The target was RNA polymerase subunit sigma-70 from a Flavobacteriales bacterium.

Target sequence: MIDNQSSDEVLVRKLQQSSSKRVQQQVIDLLFSRYSNKMLEYFYYSLNKDKEKSRDFVQDLFLKLLEKPELFDTNRKFKPWLYSVAANMCKNEFRKIGTENKYNEFVSNELKLVDDKPAAEKFIINEALSHLKQEHKIHLILRYKFKMSIREMSEVLQCPEGTVRSRLFYVTKELSKYLKR

Starting binder, a 65-residue minibinder: STLDLMKRLLEQFKVGSPKERKITRPQFIKAVEEVTEAGGLNDEELDSFALLVMAFLAQQKKAAQ

All structures and binding outcomes described here were predicted by computation, not measured.

Variant 1 made four changes in the binder's second helix: p.Arg25Gln, p.Val32Ala, p.Glu34Lys and p.Ala38Pro. Arg25 had hydrogen-bonded to the backbone of target Leu179, Lys180 and Arg181, and Val32 had rested on target Ser176; the other two had no steady partner. Set against the starting design, this variant was predicted to be a far weaker binder. It could not be placed reliably on the target. Glutamine lacks arginine's reach and proline disrupts helices, so either may have contributed.

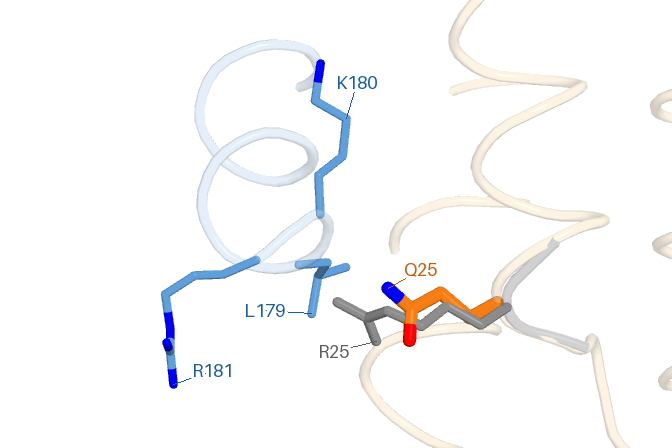
The p.Arg25Gln change laid onto the earlier pose near target Leu179, Lys180 and Arg181, with the old side chain gray, the new one orange and target residues blue. The close-ups each come from a single predicted structure, whose polar contacts are dashed; the text goes by what most predictions agree on, which may be fewer bonds.

Variant 2 combined p.Phe28Trp with the third-helix changes p.Leu51Tyr, p.Ala55Met and p.Ala58Ile. Phe28 had lain against target Ser176 and Leu179, and Ala58 against target Phe123, Ile124 and Glu127. Ala55 had grazed target Ile124, and Leu51 had no steady contact. With these changes, predicted affinity fell. The binder shifted: Trp28 kept only Ser176, Met55 met target Lys117, and Ile58 moved to target Glu121 and Ile125. The added bulk probably did not fit the original pose.

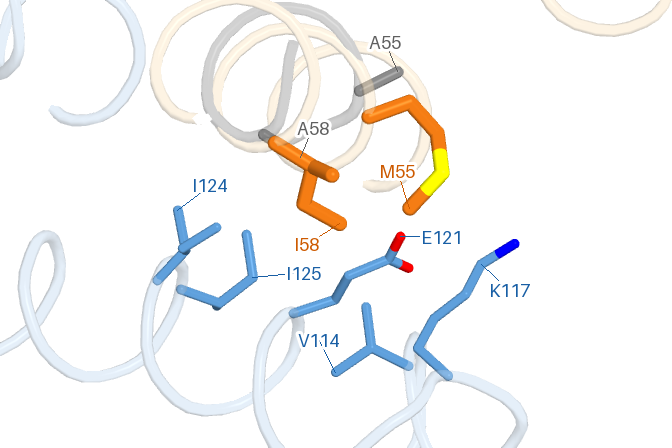
The p.Ala58Ile and p.Ala55Met changes near target Lys117, Glu121, Ile124 and Ile125, with the old binder laid onto the new pose.

Variant 3 carried only p.Lys62Trp, near the end of the third helix, where the lysine had touched target Phe123. Here predicted binding improved, and this became the best design so far. Trp62 had no steady partner on the target, so the contacts did not explain the gain.

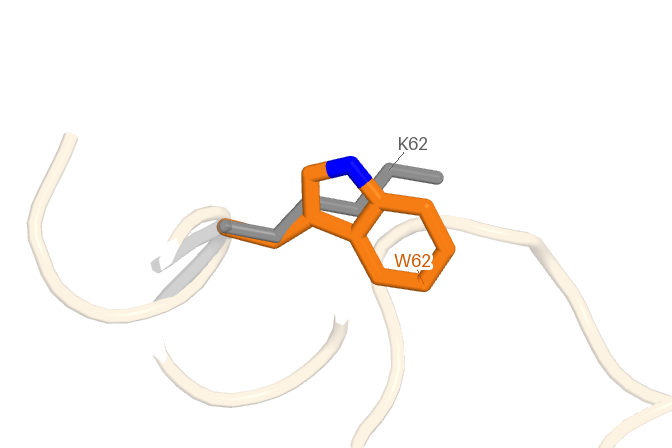
The p.Lys62Trp change, with the old binder laid onto the new pose and no target residue close enough to draw.

Variant 4 added p.Thr36Leu, p.Ser48Thr, p.Ala50Val and p.Trp62Ile. Of the old residues, only Ala50 had a steady contact, with target Tyr144. Compared with the best design so far, this was a stronger binder in the model, and all four changes were kept. Leu36 reached target Phe169 and Lys173, Val50 stayed on Tyr144, and Ile62 met target Phe123, while Thr48 made no steady contact. Binder Glu33 also gained a salt bridge to target Arg181. Fuller hydrophobic cover of the target's aromatic rings plausibly helped, though no single change could be credited.

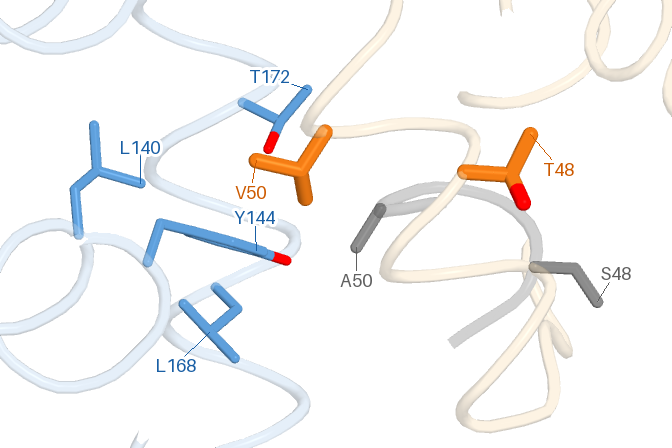
The p.Ala50Val and p.Ser48Thr changes with target Leu140, Tyr144, Leu168 and Thr172.

Variant 5 paired p.Asp43Glu with p.Leu51Ile in the third helix. Asp43 had formed a salt bridge with target Arg165, and Leu51 had by then settled on target Tyr144. Expected affinity dropped sharply, and no dependable pose emerged. Both changes preserved chemical character, which suggested that the acid's length or the hydrophobic side chain's branching mattered.

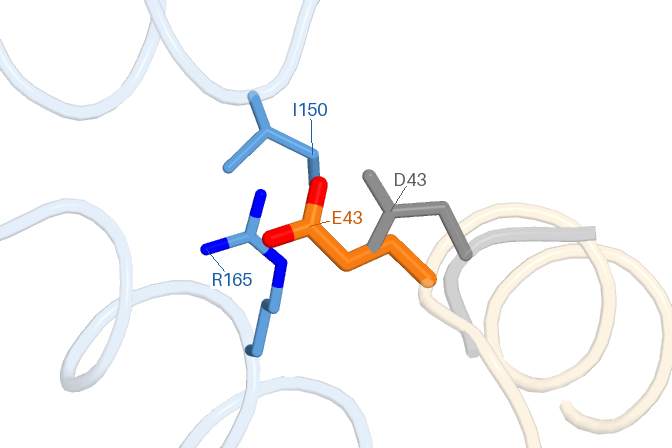
The p.Asp43Glu change laid onto the earlier pose near target Ile150 and Arg165.

Variant 6 comprised p.Val32His, p.Asp47Glu, p.Leu57Lys and p.Lys61His. Asp47 had made a salt bridge to target Arg143 and a hydrogen bond to target Tyr144. Leu57 had nestled among target Leu175, Tyr178 and Leu179, Lys61 had touched target Phe123 and Glu127, and Val32 had brushed target Ser176 and Leu179. Modelled binding suffered badly, and the binder's position became uncertain. A charge in Leu57's hydrophobic site was one likely cost, and a longer acid at 47 another.

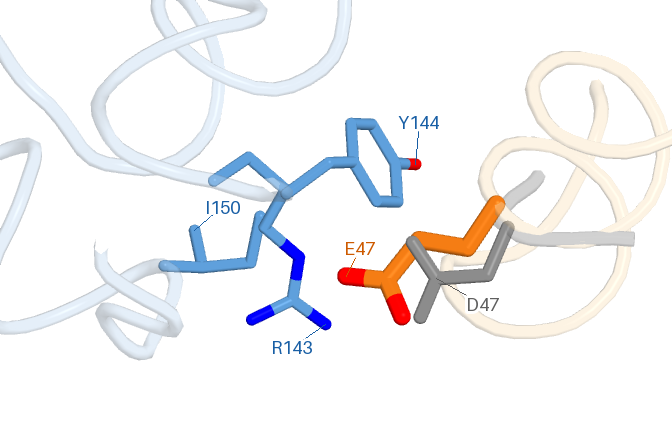
The p.Asp47Glu change laid onto the earlier pose near target Arg143, Tyr144 and Ile150.

Variant 7 introduced p.Met54Leu and p.Ala58Gly. Met54 had fitted against target Ala128, Leu140 and Tyr144, and Ala58 against target Phe123 and Ile124. The variant was predicted to bind more weakly than the best design so far. Both new residues only skimmed the target. Leucine probably lacked methionine's flexible reach, while glycine removed a methyl group and may have loosened the helix.

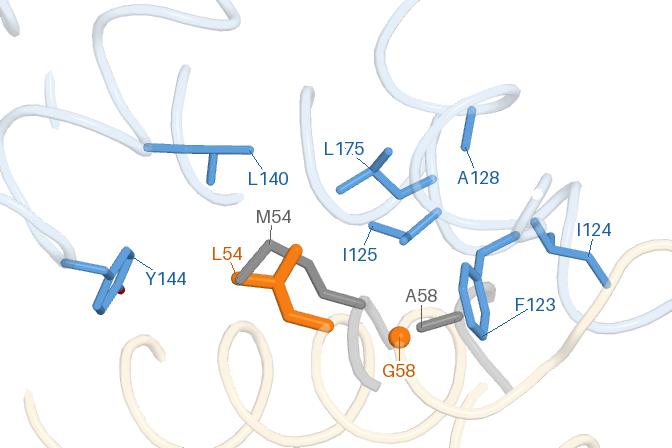
The p.Met54Leu and p.Ala58Gly changes with target Phe123, Ile124, Ala128, Leu140 and Tyr144.

Variant 8 brought together p.Arg25Asp, p.Asp47Glu, p.Leu51Phe and p.Ile62Val. Arg25 had bonded to the backbone of target Lys180, Asp47 had held target Arg143 and Tyr144, Leu51 had leaned on that tyrosine, and Ile62 on target Phe123. Predicted affinity fell steeply, with no credible docking. Aspartate cannot donate arginine's hydrogen bonds, and glutamate at 47 was again a suspect, although it was not tested alone.

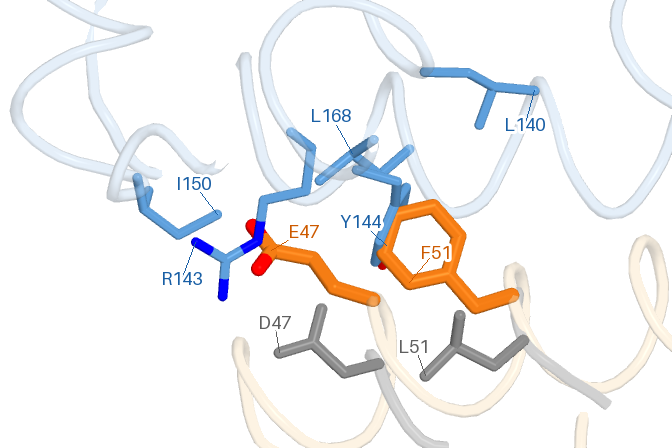
The p.Asp47Glu and p.Leu51Phe changes laid onto the earlier pose near target Leu140, Arg143 and Tyr144.

Variant 9 contained p.Arg25Lys, p.Ile29Val, p.Glu33Phe and p.Lys61Tyr. Along the second helix, Arg25 had bonded to target Lys180, Ile29 had covered target Leu179 and Arg181, and Glu33 had paired with Arg181. Lys61 had lain on target Phe123 and Glu127. Computed binding suffered greatly. Lys25 scarcely reached the target, Val29 kept only Leu179, and Phe33 traded the salt bridge for packing on target Ser176 and Lys180. Tyr61 met target Glu121 and Phe123, and binder Met54 left target Ala128 and Tyr144. The new rings apparently could not make up for these losses.

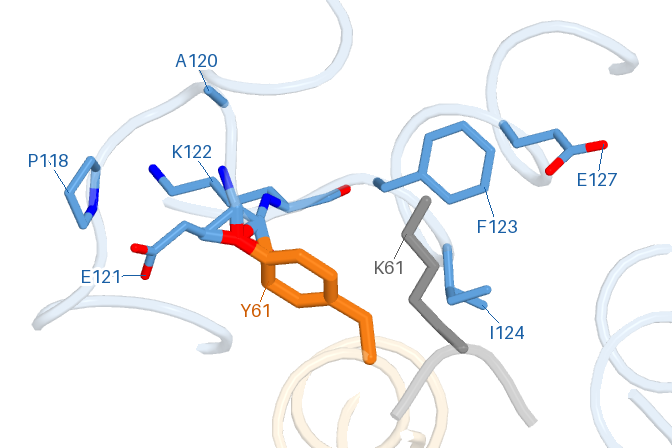
The p.Lys61Tyr change with target Glu121, Phe123, Ile124 and Glu127.

Variant 10 joined p.Leu51Pro and p.Met54Tyr. Both old residues had touched target Tyr144, and Met54 also target Ala128 and Leu140. Against the best design so far, this was a much weaker predicted binder. Pro51 still met Tyr144, but Tyr54 turned to target Leu113 and Ile125 and hydrogen-bonded to the backbone of target Leu111. The ring seemingly did not suit methionine's site, and a mid-helix proline probably added strain.

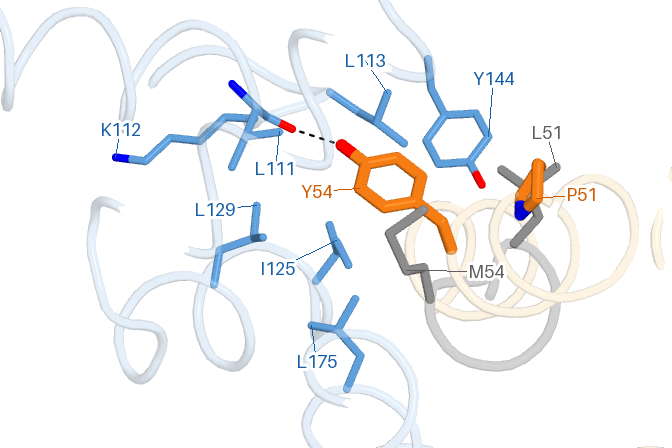
The p.Met54Tyr and p.Leu51Pro changes with target Leu111, Leu113, Ile125 and Tyr144.

Variant 11 made two third-helix changes, p.Glu44Ser and p.Gln60Met. Glu44 had no steady partner, whereas Gln60 had hydrogen-bonded to the backbone of target Tyr178 and Lys180 and touched Leu179 and Lys180. Predicted affinity rose, making this the best design so far. Met60 gave up the hydrogen bonds but stayed on Leu179, and Ser44 remained free. Binder Arg25 regained its bond to Leu179, and Glu33 switched its salt bridge to Lys180. A nonpolar neighbor may have suited the leucine better, but the two changes were not separated.

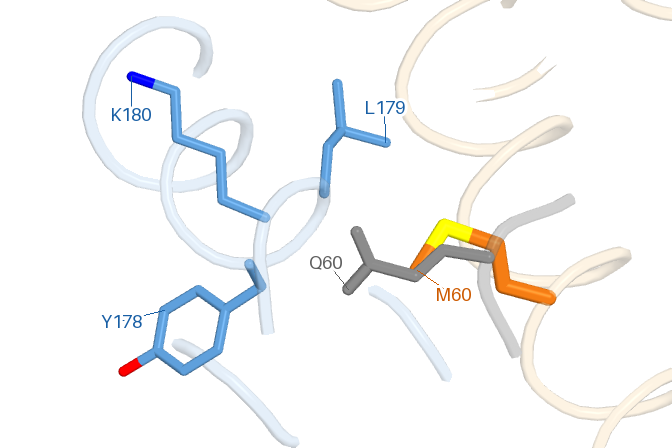
The p.Gln60Met change with target Tyr178, Leu179 and Lys180.

Variant 12 combined p.Ile29Leu, p.Glu33Arg, p.Met54Phe and p.Gln59Glu. Ile29 had rested on target Leu179 and Lys180, Glu33 had paired with that lysine, and Met54 had touched target Ala128 and Tyr144. Gln59 had no steady contact. Modelled binding deteriorated severely, and the pose was unreliable. Arginine at 33 would face a like charge, and a rigid ring at 54 may again have fitted poorly.

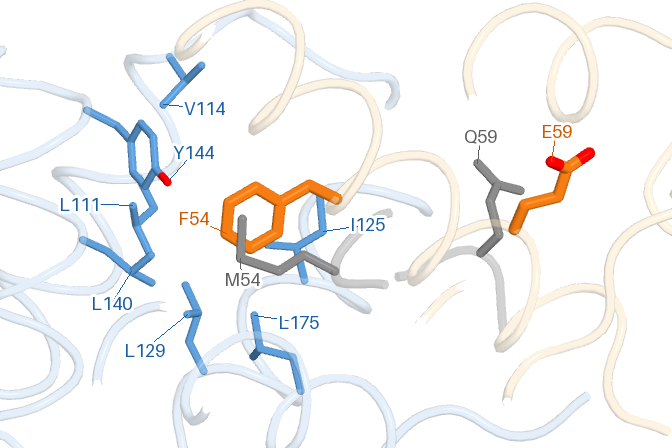
The p.Met54Phe and p.Gln59Glu changes with target Ile125, Leu140, Tyr144 and Leu175.

Variant 13 carried p.Lys14Phe and p.Asp47Val. Lys14, in the first helix, had no steady target contact, while Asp47 had engaged target Arg143 and Tyr144. This variant was expected to be a far weaker binder than the best design so far, and it had no trustworthy pose. Valine can form neither the salt bridge nor the hydrogen bond, which made it the likelier cause.

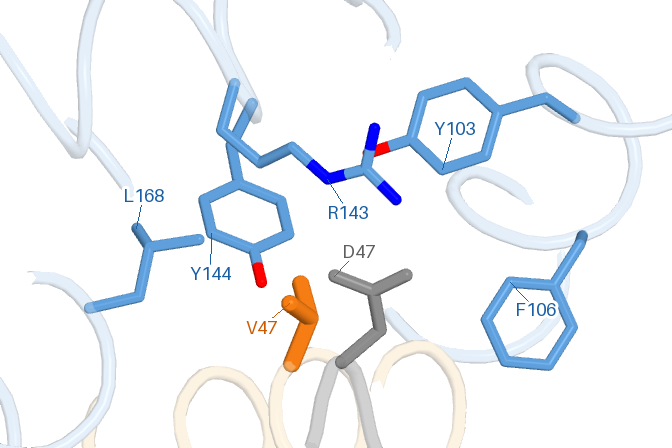
The p.Asp47Val change laid onto the earlier pose near target Arg143, Tyr144 and Leu168.

Variant 14 made the single change p.Thr48Asn, at a third-helix position with no steady target contact. With asparagine there, predicted affinity fell a long way. Asn48 had no partner either. Elsewhere, binder Phe56 lost target Leu179, while Met54 gained target Leu140 and Lys61 a salt bridge to target Glu127. These shifts did not explain so large a drop.

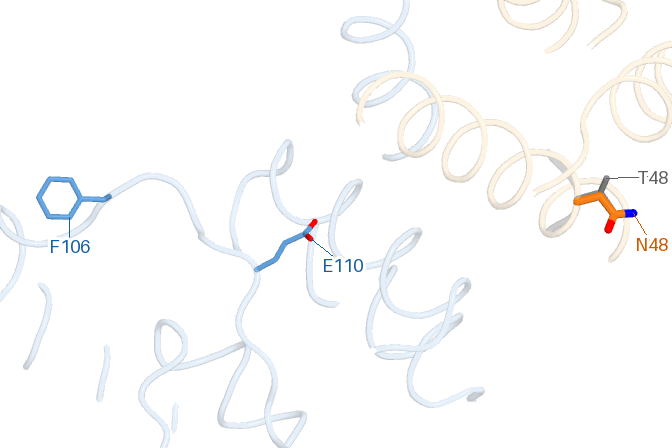
The p.Thr48Asn change with target Phe106 and Glu110.

Variant 15 comprised p.Glu11Gln, p.Leu36Glu, p.Ala58Leu and p.Ile62Leu. Leu36 had covered target Phe169 and Lys173, Ala58 and Ile62 had shared target Phe123, and Ala58 had also met target Ile124. Glu11 had no steady partner. Computed binding suffered heavily. The binder shifted, Glu36 lost Phe169, and neither new leucine held the target. Charge beside an aromatic patch and crowding at 58 were both plausible causes.

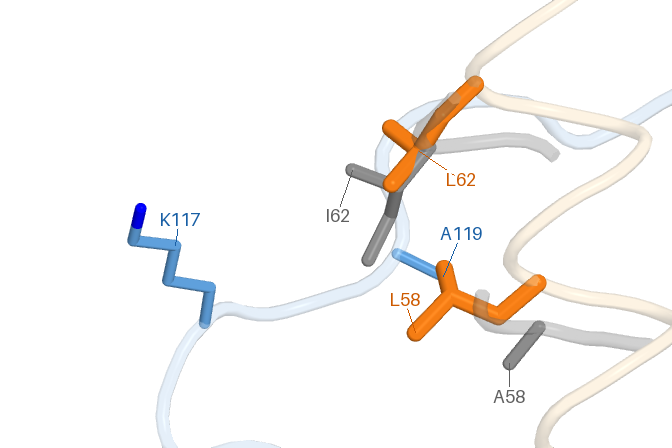
The p.Ala58Leu and p.Ile62Leu changes near target Lys117 and Ala119, with the old binder laid onto the new pose.

Variant 16 carried only p.Phe28Lys, in the second helix, where the ring had lain on target Leu179. Set against the best design so far, it was predicted to bind far more weakly. Lys28 found no steady contact, and binder Arg25 lost its bond to the backbone of target Lys180. The ring probably both covered the leucine and helped position the arginine.

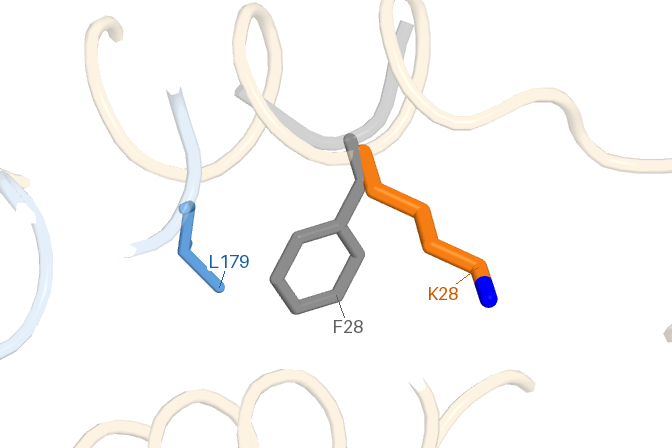
The p.Phe28Lys change with target Leu179.

The best design overall was variant 11, predicted to bind far better than the start and modelled with a confident interface. It carried p.Thr36Leu, p.Glu44Ser, p.Ser48Thr, p.Ala50Val, p.Gln60Met and p.Lys62Ile.

Final sequence: STLDLMKRLLEQFKVGSPKERKITRPQFIKAVEEVLEAGGLNDSELDTFVLLVMAFLAQMKIAAQ

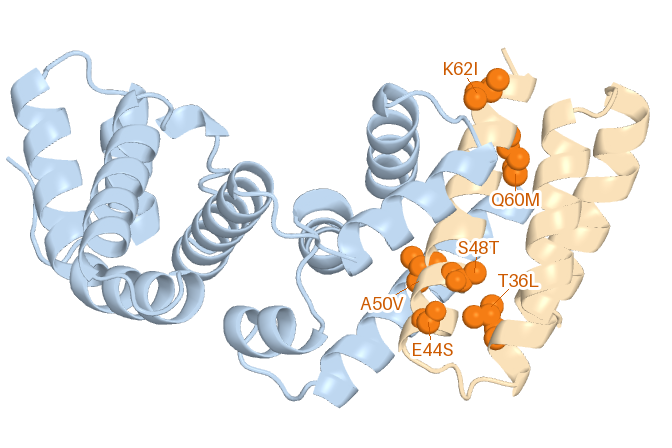
The final complex, with the target pale blue, the binder pale orange and side chains that differ from the start as orange spheres.

For this target, the predictions favored a broad hydrophobic face on the binder's second and third helices. Binder Phe28, Ile29, Val32, Phe56, Leu57 and Met60 surrounded target Leu179, while Leu36, Leu41, Leu46 and Phe49 covered target Phe169. Val50, Leu51 and a flexible Met54 lay on target Tyr144, and a small Ala58, together with Ile62, met target Phe123.

They also favored well-matched polar anchors: short aspartates at binder positions 43 and 47 for target Arg165 and Arg143, glutamate at 33 for target Lys180, and arginine at 25 for the backbone at the target's end.

The predictions weighed against charges at binder positions 28, 36 and 57, rings at 54, glycine or bulk at 58, prolines within helices, and even conservative replacements of the anchors. Most of that evidence came from combined changes; only the predicted penalties for lysine at 28 and asparagine at 48 were seen in isolation.